# Shaping a minibinder against a bacterial acyltransferase

A protein surface built from strands and short loops poses a mixed chemical problem. A partner must cover exposed nonpolar side chains while compensating the backbone groups and charges among them for the water they lose. Here the surface belonged to an acyltransferase from an Actinomycetes bacterium, possibly a single domain of it, and the partner was a 74-residue minibinder. All structures and outcomes came from structure prediction, and binding was never measured.

Target sequence: MWKPTTIFNEQYIHIGENTLIGPDISLSAGMVPGQECITNPVVTIGDRCLIGRGSGIVGHFSIEIGDDVWTGHNVYITDQNHGYEDVSLPISKQSQPERAVKIGSGSWLGYGSVVLPGVTIGEHCVIGANSVVTRDVPSYSVAVGVPARVIKRYINGSWVEVD

Starting binder: SPDDAWLFVEPSGDDDDGGHFRLRRLPDLDVDWVDEEIAEMDAEAERDPSVDLDEFNARGRAIHERVREQIERQ

This is the structural model for those sequences.
């Protein structure tokens, strides 16, 4: 399947210096090109990030990615709820602060992982490959699985397993 | 279409306008090693998700430095 790089509504997208964006990505603000968004910026990516090939960062309200964030291939980050309970509302009324996504500086998102609306991933986290992050991940944590669960914390200079 | 190229966000000097960015396409640079490095790091993290994150971040920074150096040689 051909999947060309798609970047639109750049006036609502901020990307920091020395960030690398892989081929075949989706990076967008809003539903369609030319849409007026109610927030600005809708998507922020910090400095020195690496967004792996085939990934998607699809913002409709607020996606905020810090500095030195690295993703593997085919990672998907979205703040849009496409659930059936949202179909009765205009798009402009579906933009709620609780949908905001934040990913702290220095975090690594493994290949194929998905970050769902409303999630805050802290600083210096590792998200395991093919994980689906449905809830907040505290800073200095390793989270894996579907749904992702914290399995390690960085304590006193080393990673320690948690139950 | 050159949609299969990596994009590099150049340092913003006098054109800093509310966080706008300038993209440079990298079709002529040998960046296949970037994909290989990502694949290696993904495989390492899959085997042991608690890999030394400081080491991973340092490798990421090294990638950015190497790409920047390649760009500056042109």
């Amino acid at each position: 399947m051909w999947k060309p790089t798609t970047i639109f509504n750049e006036q609502y997208i901020h990307i920091g210096e020395n960030t690398l964006i892989g081929p075949d990505i989706s990076l967008s603000a809003g539903m369609v090109p030319g849409q007026e968004c109610i927030t600005n910026p809708v998507v922020t990516i910090g400095d020195r990030c690496l967004i792996g090939r085939g990934s998607g960062i699809v913002g409709h309200f607020s996606i905020e990615i810090g500095d030195d964030v690295w993703t593997g291939h085919n990672v998907y980050i979205t703040d849009q709820n496409h659930g059936y309970e949202d179909v009765s509302l205009p798009i402009s009324k579906q933009s709620q602060p609780e949908r905001a996504v934040k990913i702290g500086s220095g975090s690594w998102l493994g290949y194929g992982s998905v970050v769902l609306p409303g999630v805050t991933i802290g600083e210096h986290c590792v998200i395991g490959a093919n994980s689906v992050v449905t809830r907040d991940v505290p800073s200095y944590s390793v989270a894996v699985g579907v749904p992702a669960r914290v399995i390690k914390r960085y304590i006193n200079g080393s990673w320690v397993e948690v139950d | 279409s050159p949609d299969d190229a990596w994009l590099f966000v150049e340092p913003s000097g006098d054109d800093d306008d509310g966080g706008h960015f300038r993209l440079r396409r990298l079709p002529d640079l040998d960046v296949d090693w970037v994909d290989e490095e990502i694949a290696e790091m993904d495989a390492e993290a899959e085997r042991d998700p608690s890999v030394d994150l400081d080491e991973f971040n340092a490798r990421g920074r090294a990638i950015h430095e190497r790409v920047r150096e390649q760009i500056e040689r042109q």

In each round, a script made several swaps in the parent, the best design up to that point. Target residues are labelled as such; all others belong to the binder.

## The helices and their neighbors

Round 1 combined L26R, at a loop residue that grazed target L20, with L53Q, at a second-helix leucine resting against target H124 and W159. The variant ranked far worse. It could not be placed reliably on the target, so new contacts were unknown. Making a nonpolar contact at position 53 polar was a plausible cause, although the arginine may have contributed.

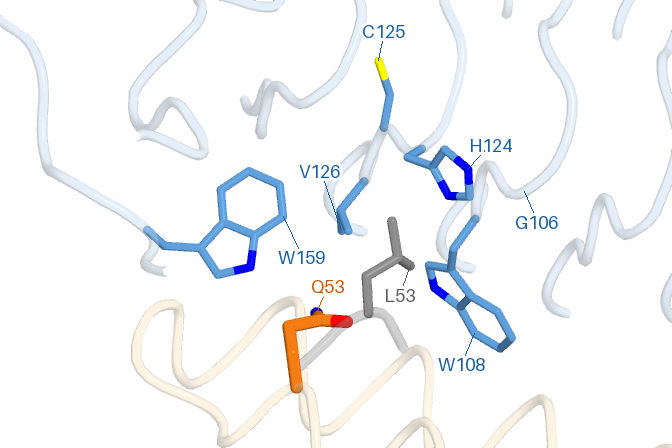
L53Q, overlaid on the parent's pose, near target H124 and W159, with the old side chain gray, the new one orange and target residues blue. Each close-up shows one of several predicted models, with close polar atoms joined by dashes; only those that persist from model to model count as bonds in the text.

Round 2 introduced D4H, P11N and D42E. In the loops, D4 skimmed target P23 and P11 skimmed target E17 and N18, while D42 in the first helix hydrogen-bonded to the backbone of target Y111. The calculation disfavored this set. E42 kept that bond, H4 bonded to target D24 and N11 met target E17, but S12 lost its backbone hydrogen bond to the same glutamate. That loss may have outweighed the gains.

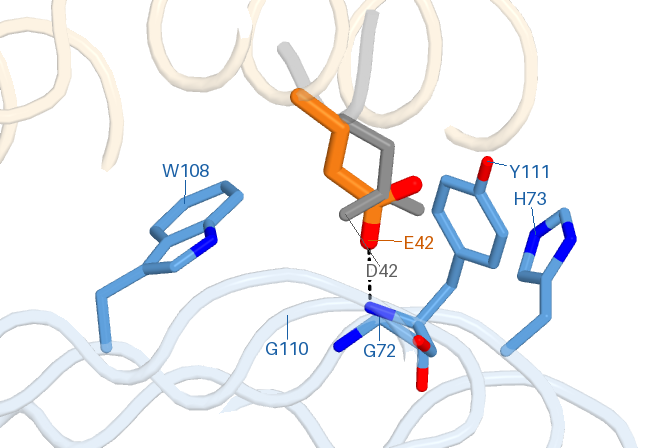
D42E beside target W108, G110 and Y111.

In round 3, D4L and V34D altered light contacts with target P23 and L50, respectively, and I38H replaced a first-helix isoleucine seated among target L50, W70, G72 and H73. This design fell far below the parent and had no dependable binding geometry. Two polar groups beside a nonpolar patch were probably costly to bury.

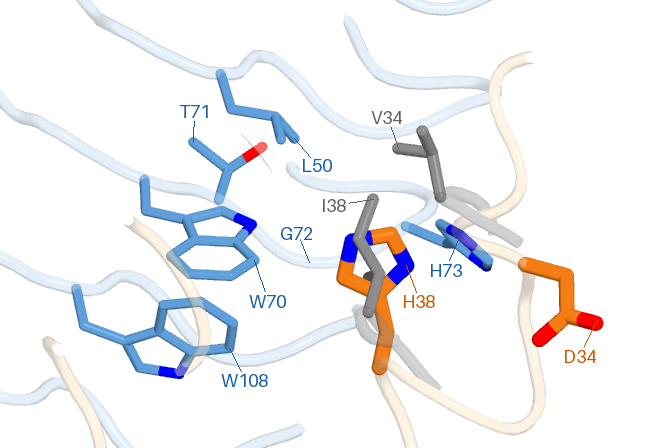
I38H and V34D, overlaid on the parent's pose, near target L50, W70 and H73.

Round 4 paired I38F, at the same site, with F21Y, at a loop residue covering target E10, I13 and I15. The ranking hardly moved. F38 lay against target L50, I51, G52 and W70, Y21 against target H14 and I15, and W6 lost target L50. The new rings seemed to redistribute packing without improving it.

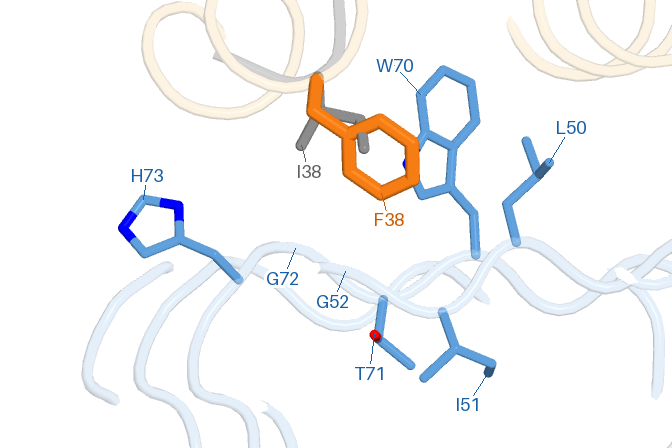
I38F among target L50, I51, G52 and W70.

Round 5 brought V9L, G18D and A45R. The strand residue V9 touched target I15, G16 and T19 and paired its backbone with target N18 and T19; G18 and A45 only brushed target H14 and W108, respectively. The modelled interaction weakened. Although R45 reached target W108, L9 kept only the backbone bond to target T19, and S12 lost its bond to target E17. Valine, with its preference for strands, may have held the pairing better.

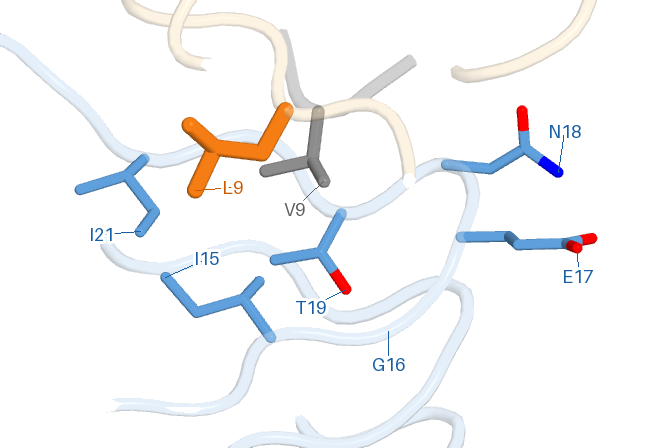
V9L beside target I15, N18, T19 and I21.

Round 6 tested I38L and M41F, where the isoleucine contacted target L50, W70, G72 and H73 and the methionine spanned target W70 and W108. The pair ranked worse. L38 retained only target L50, and F41 only target W108, suggesting that uncovering target W70 was the cost. The starting design remained the parent.

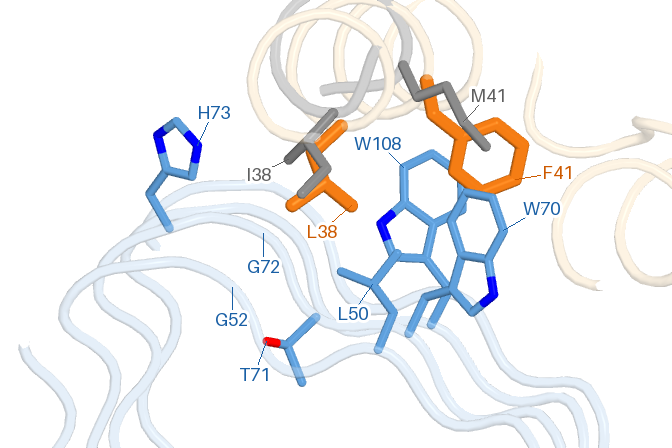
I38L and M41F near target L50, W70 and W108.

Round 7 made the swaps A45V, G60M and R68M. The small A45 and G60 scarcely reached target W108 and W70, respectively, and R68 had no lasting contact. The calculation favored the variant, and all three swaps entered the parent. V45 met target V126, M60 covered both tryptophans, M68 grazed target N18, and D42 gained a hydrogen bond to target W108. Filling space over nonpolar surface probably helped, as might removing a glycine from a helix.

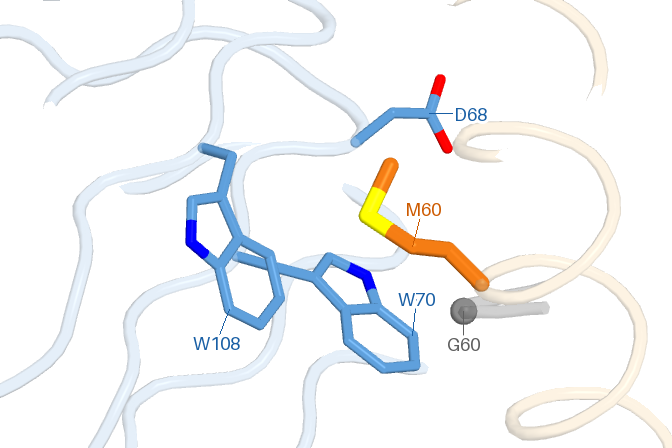
G60M beside target D68, W70 and W108.

## The loops and the second helix

Round 8 combined D4H, P49A and V67E. D4 lay at the edge of target P23 and R53, P49 rested on target V142, and V67 covered target L20. The result was strongly disfavored. H4 made only glancing contacts, and A49 formed a backbone hydrogen bond to target K152, but S50 lost its own bond to that lysine. E67 made no persistent contact, so trading nonpolar cover for a charge may have compounded the loop's rearrangement.

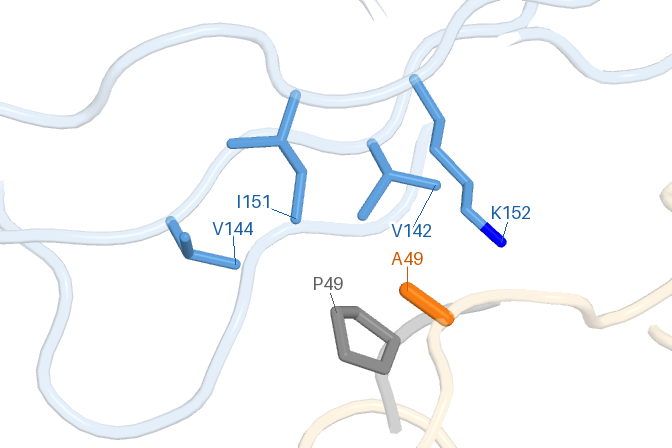
P49A near target V142, I151 and K152.

In round 9, A5V changed a residue skimming target G22 and P23, H20N one without a regular partner, and F56M one lying against target W108. The variant ranked level with the parent and was not kept. V5 remained peripheral and M56 still met the tryptophan, which suggested that methionine could stand in for the ring there.

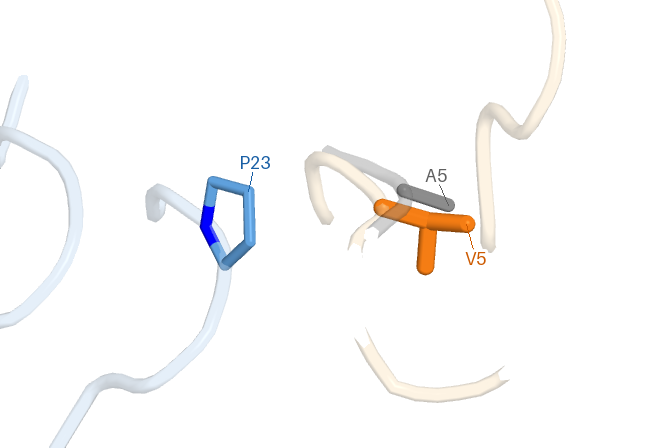
A5V next to target P23.

Round 10 comprised D3H, F21M and M60F. D3 had touched target P4, F21 target E10, I13 and I15, and M60 target W70 and W108. The predicted interaction became weaker. H3 lost its contact, whereas M21 and F60 kept the same partners. V9 no longer packed against target T19, nor I38 against target L50, so the altered shapes may have shifted the binder's seating.

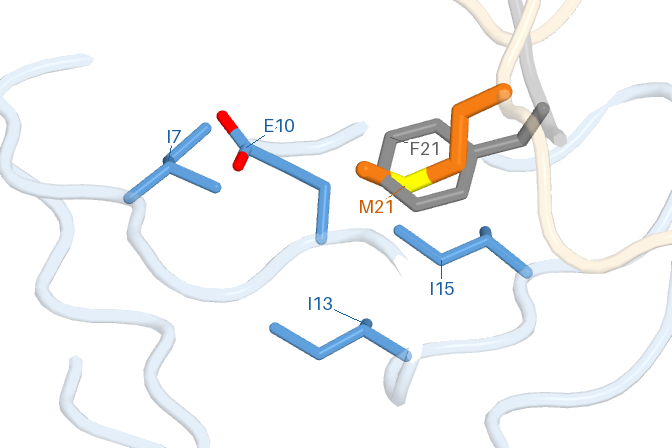
F21M among target I7, E10, I13 and I15.

Round 11 introduced W6V, F21K and L26F. W6 spread across target L20, I21, G22, P23 and L50, F21 occupied the patch around target I13, and L26 grazed target L20. This design ranked below the parent. V6 and K21 kept only faint contacts, and F26 had no stable one. Removing two broad aromatic surfaces was the likely penalty.

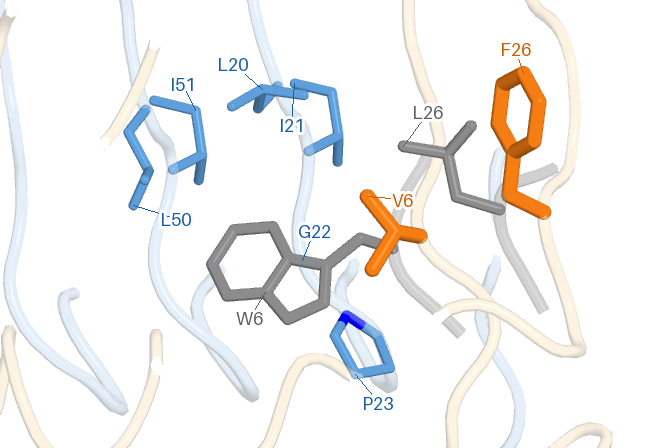
W6V and L26F near target L20, I21, P23 and L50.

Round 12 applied S1L, D3I and S50D. S1 had no regular partner, D3 touched target P4, and S50 hydrogen-bonded to target K152 while resting on target W159. The calculation disfavored the combination. Neither L1 nor I3 engaged the target, and D50 formed a salt bridge with target K152 but left the tryptophan. Packing by I38 and P49 also receded, and a probably exposed ion pair may have been poor compensation.

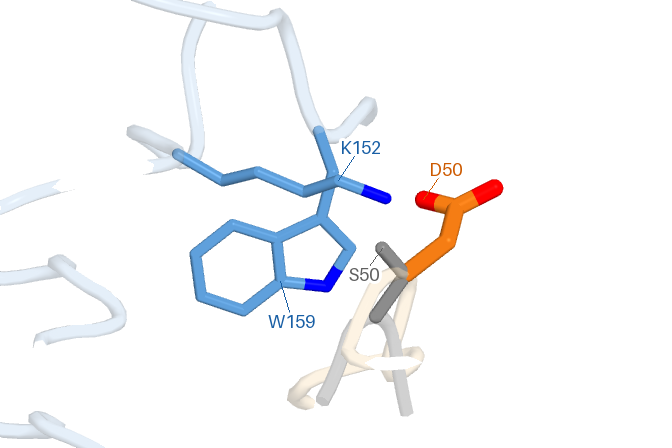
S50D beside target K152 and W159.

## Around the target's paired tryptophans

Round 13 combined V31L, I38L and A39D. Of the old residues, only I38 held persistent contacts, in this parent with target L50 and G72. The modelled interaction grew stronger, and the variant became the parent. L31 stayed out of contact, L38 settled against target W70 and W108, and D39 approached target H73, while P49 moved onto target I151 and K152. Since I38L had been disfavored alongside M41F in round 6, its value may have depended on neighbors that let it reach the tryptophans, or the other swaps may have supplied the gain.

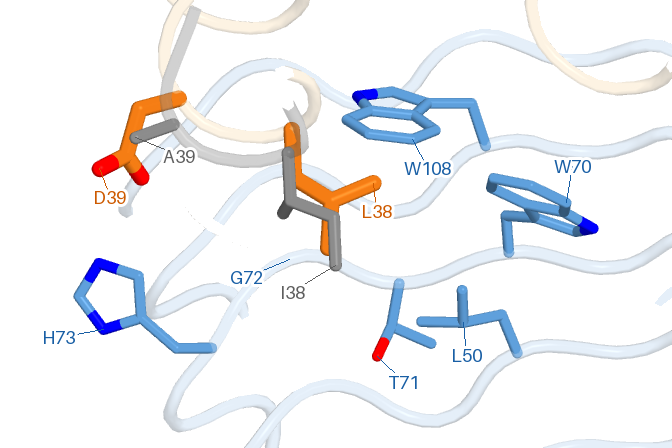
I38L and A39D near target L50, W70, H73 and W108.

Round 14 paired E44D, at a position without a steady partner, with M60K, at the methionine covering target W70 and W108. It ranked better, and both swaps were carried forward. D44 remained unengaged, while K60 kept contact with target W70 and hydrogen-bonded to the backbone of target D68 and G106. Lysine plausibly suited the site because its hydrocarbon stem could lie against a ring while its amine reached carbonyl oxygens.

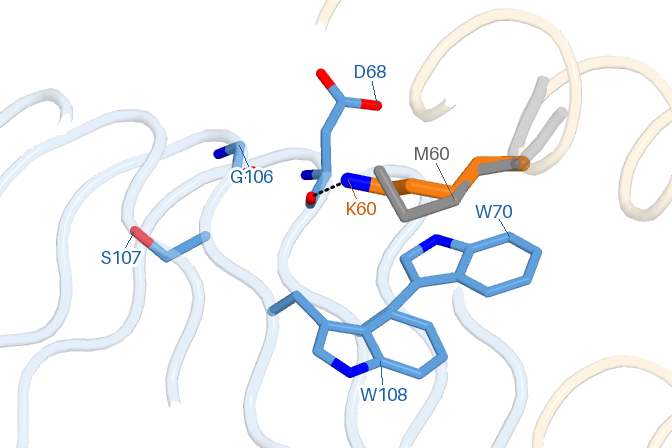
M60K among target D68, W70, G106 and W108.

## The strand and the flanking patches

Round 15 tested F21L, N57T and M68A. F21 covered target E10, I13, H14 and I15, N57 brushed target G106 and H124, and M68 now rested on target L20. The parent was favored over this variant. L21 no longer reached target H14, and neither T57 nor A68 held a contact, so the smaller side chains probably left too much surface uncovered.

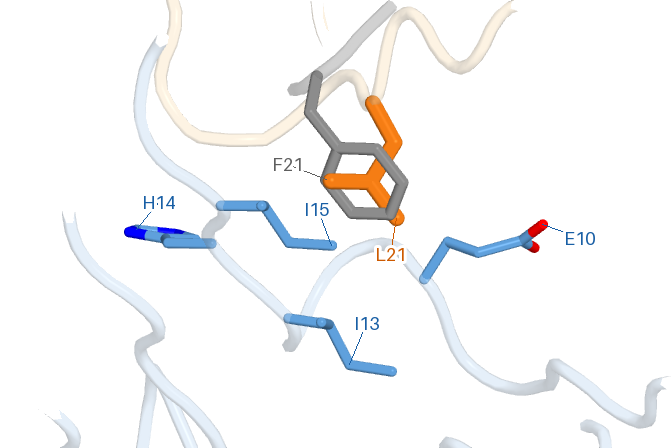
F21L beside target E10, I13, H14 and I15.

In round 16, F8D replaced a strand residue lying over target N18 and L20, and V51F a loop residue that touched target V126 and formed a backbone hydrogen bond with target W159. Predicted binding weakened. F51 contacted target V126 and V142 without that bond, D8 made only slight contacts, and V9 lost both backbone bonds to target N18 and T19. The ring at position 8 may have helped hold the strands together.

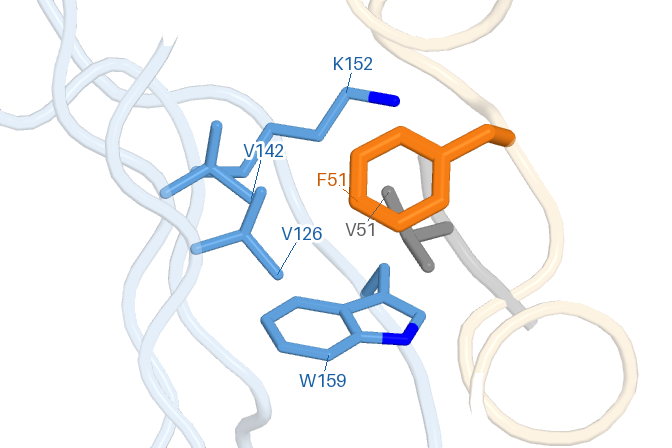
V51F near target V126, V142 and W159.

Round 17 made the swaps D4E, L53A and M68L. D4 touched target P23 and formed a salt bridge with target R53, L53 nestled among target Y140, Y154 and W159, and M68 covered target L20. The design ranked worse. E4 reached target W2 but lost the salt bridge and stayed near the like charge of target D24. A53 merely grazed target W159, and L68 target N18. Any of these losses could have accounted for the decline.

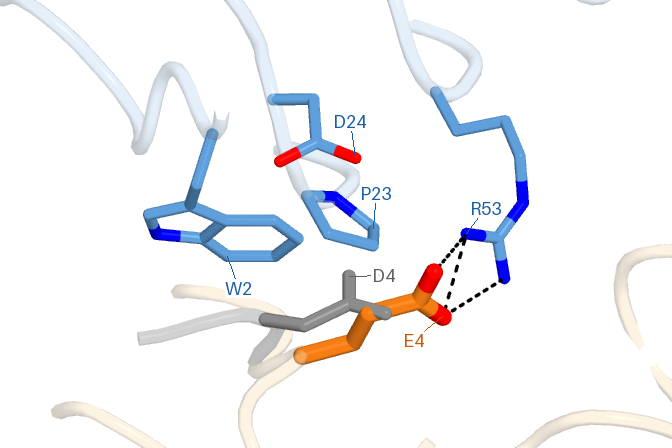
D4E among target W2, P23, D24 and R53.

## The interface as a whole

The best design emerged from round 14 and ranked far better than the start. It carried V31L, I38L, A39D, E44D, A45V, G60K (by way of methionine) and R68M.

Final binder: SPDDAWLFVEPSGDDDDGGHFRLRRLPDLDLDWVDEELDEMDADVERDPSVDLDEFNARKRAIHERVMEQIERQ

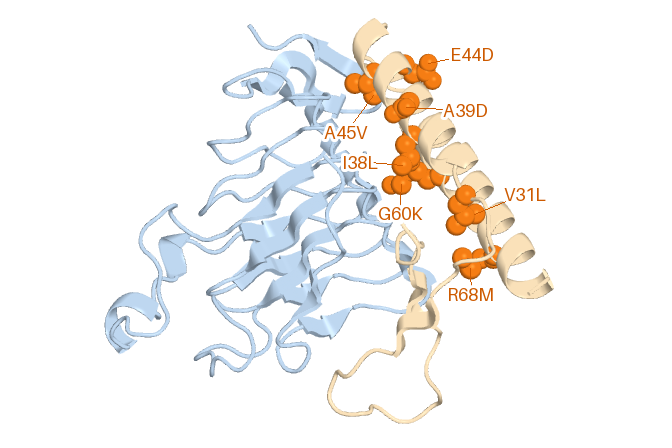
The final complex, with the target pale blue, the binder pale orange and side chains that differ from the start as orange spheres.

Because swaps always came in groups, the preferences of individual positions remained inferences. Along the target strand containing L20, the predictions favored intact backbone pairing through L7 and V9, flanked by the large aromatics W6 and F8, with V67 and M68 adding nonpolar cover. Position 21 appeared to need a ring: a variant with tyrosine held level, whereas those with methionine, leucine or lysine fell.

Over target W70 and W108, the predictions favored nonpolar side chains at positions 38, 41 and 56, together with a lysine at 60 that combined packing with hydrogen bonds to the target backbone. Nearby, they favored valine at 45 against target V126 and leucine at 53 against the aromatic cluster around target W159. Short polar residues suited the remaining sites, with D4 facing target R53, D42 facing target W108 and Y111, and S50 facing target K152.

The changes to avoid, according to the calculation, were polar or charged groups at the nonpolar positions 8, 21, 38, 53 and 67, smaller side chains at 6 and 53, and new contacts gained at the expense of strand pairing or the cover over target W70.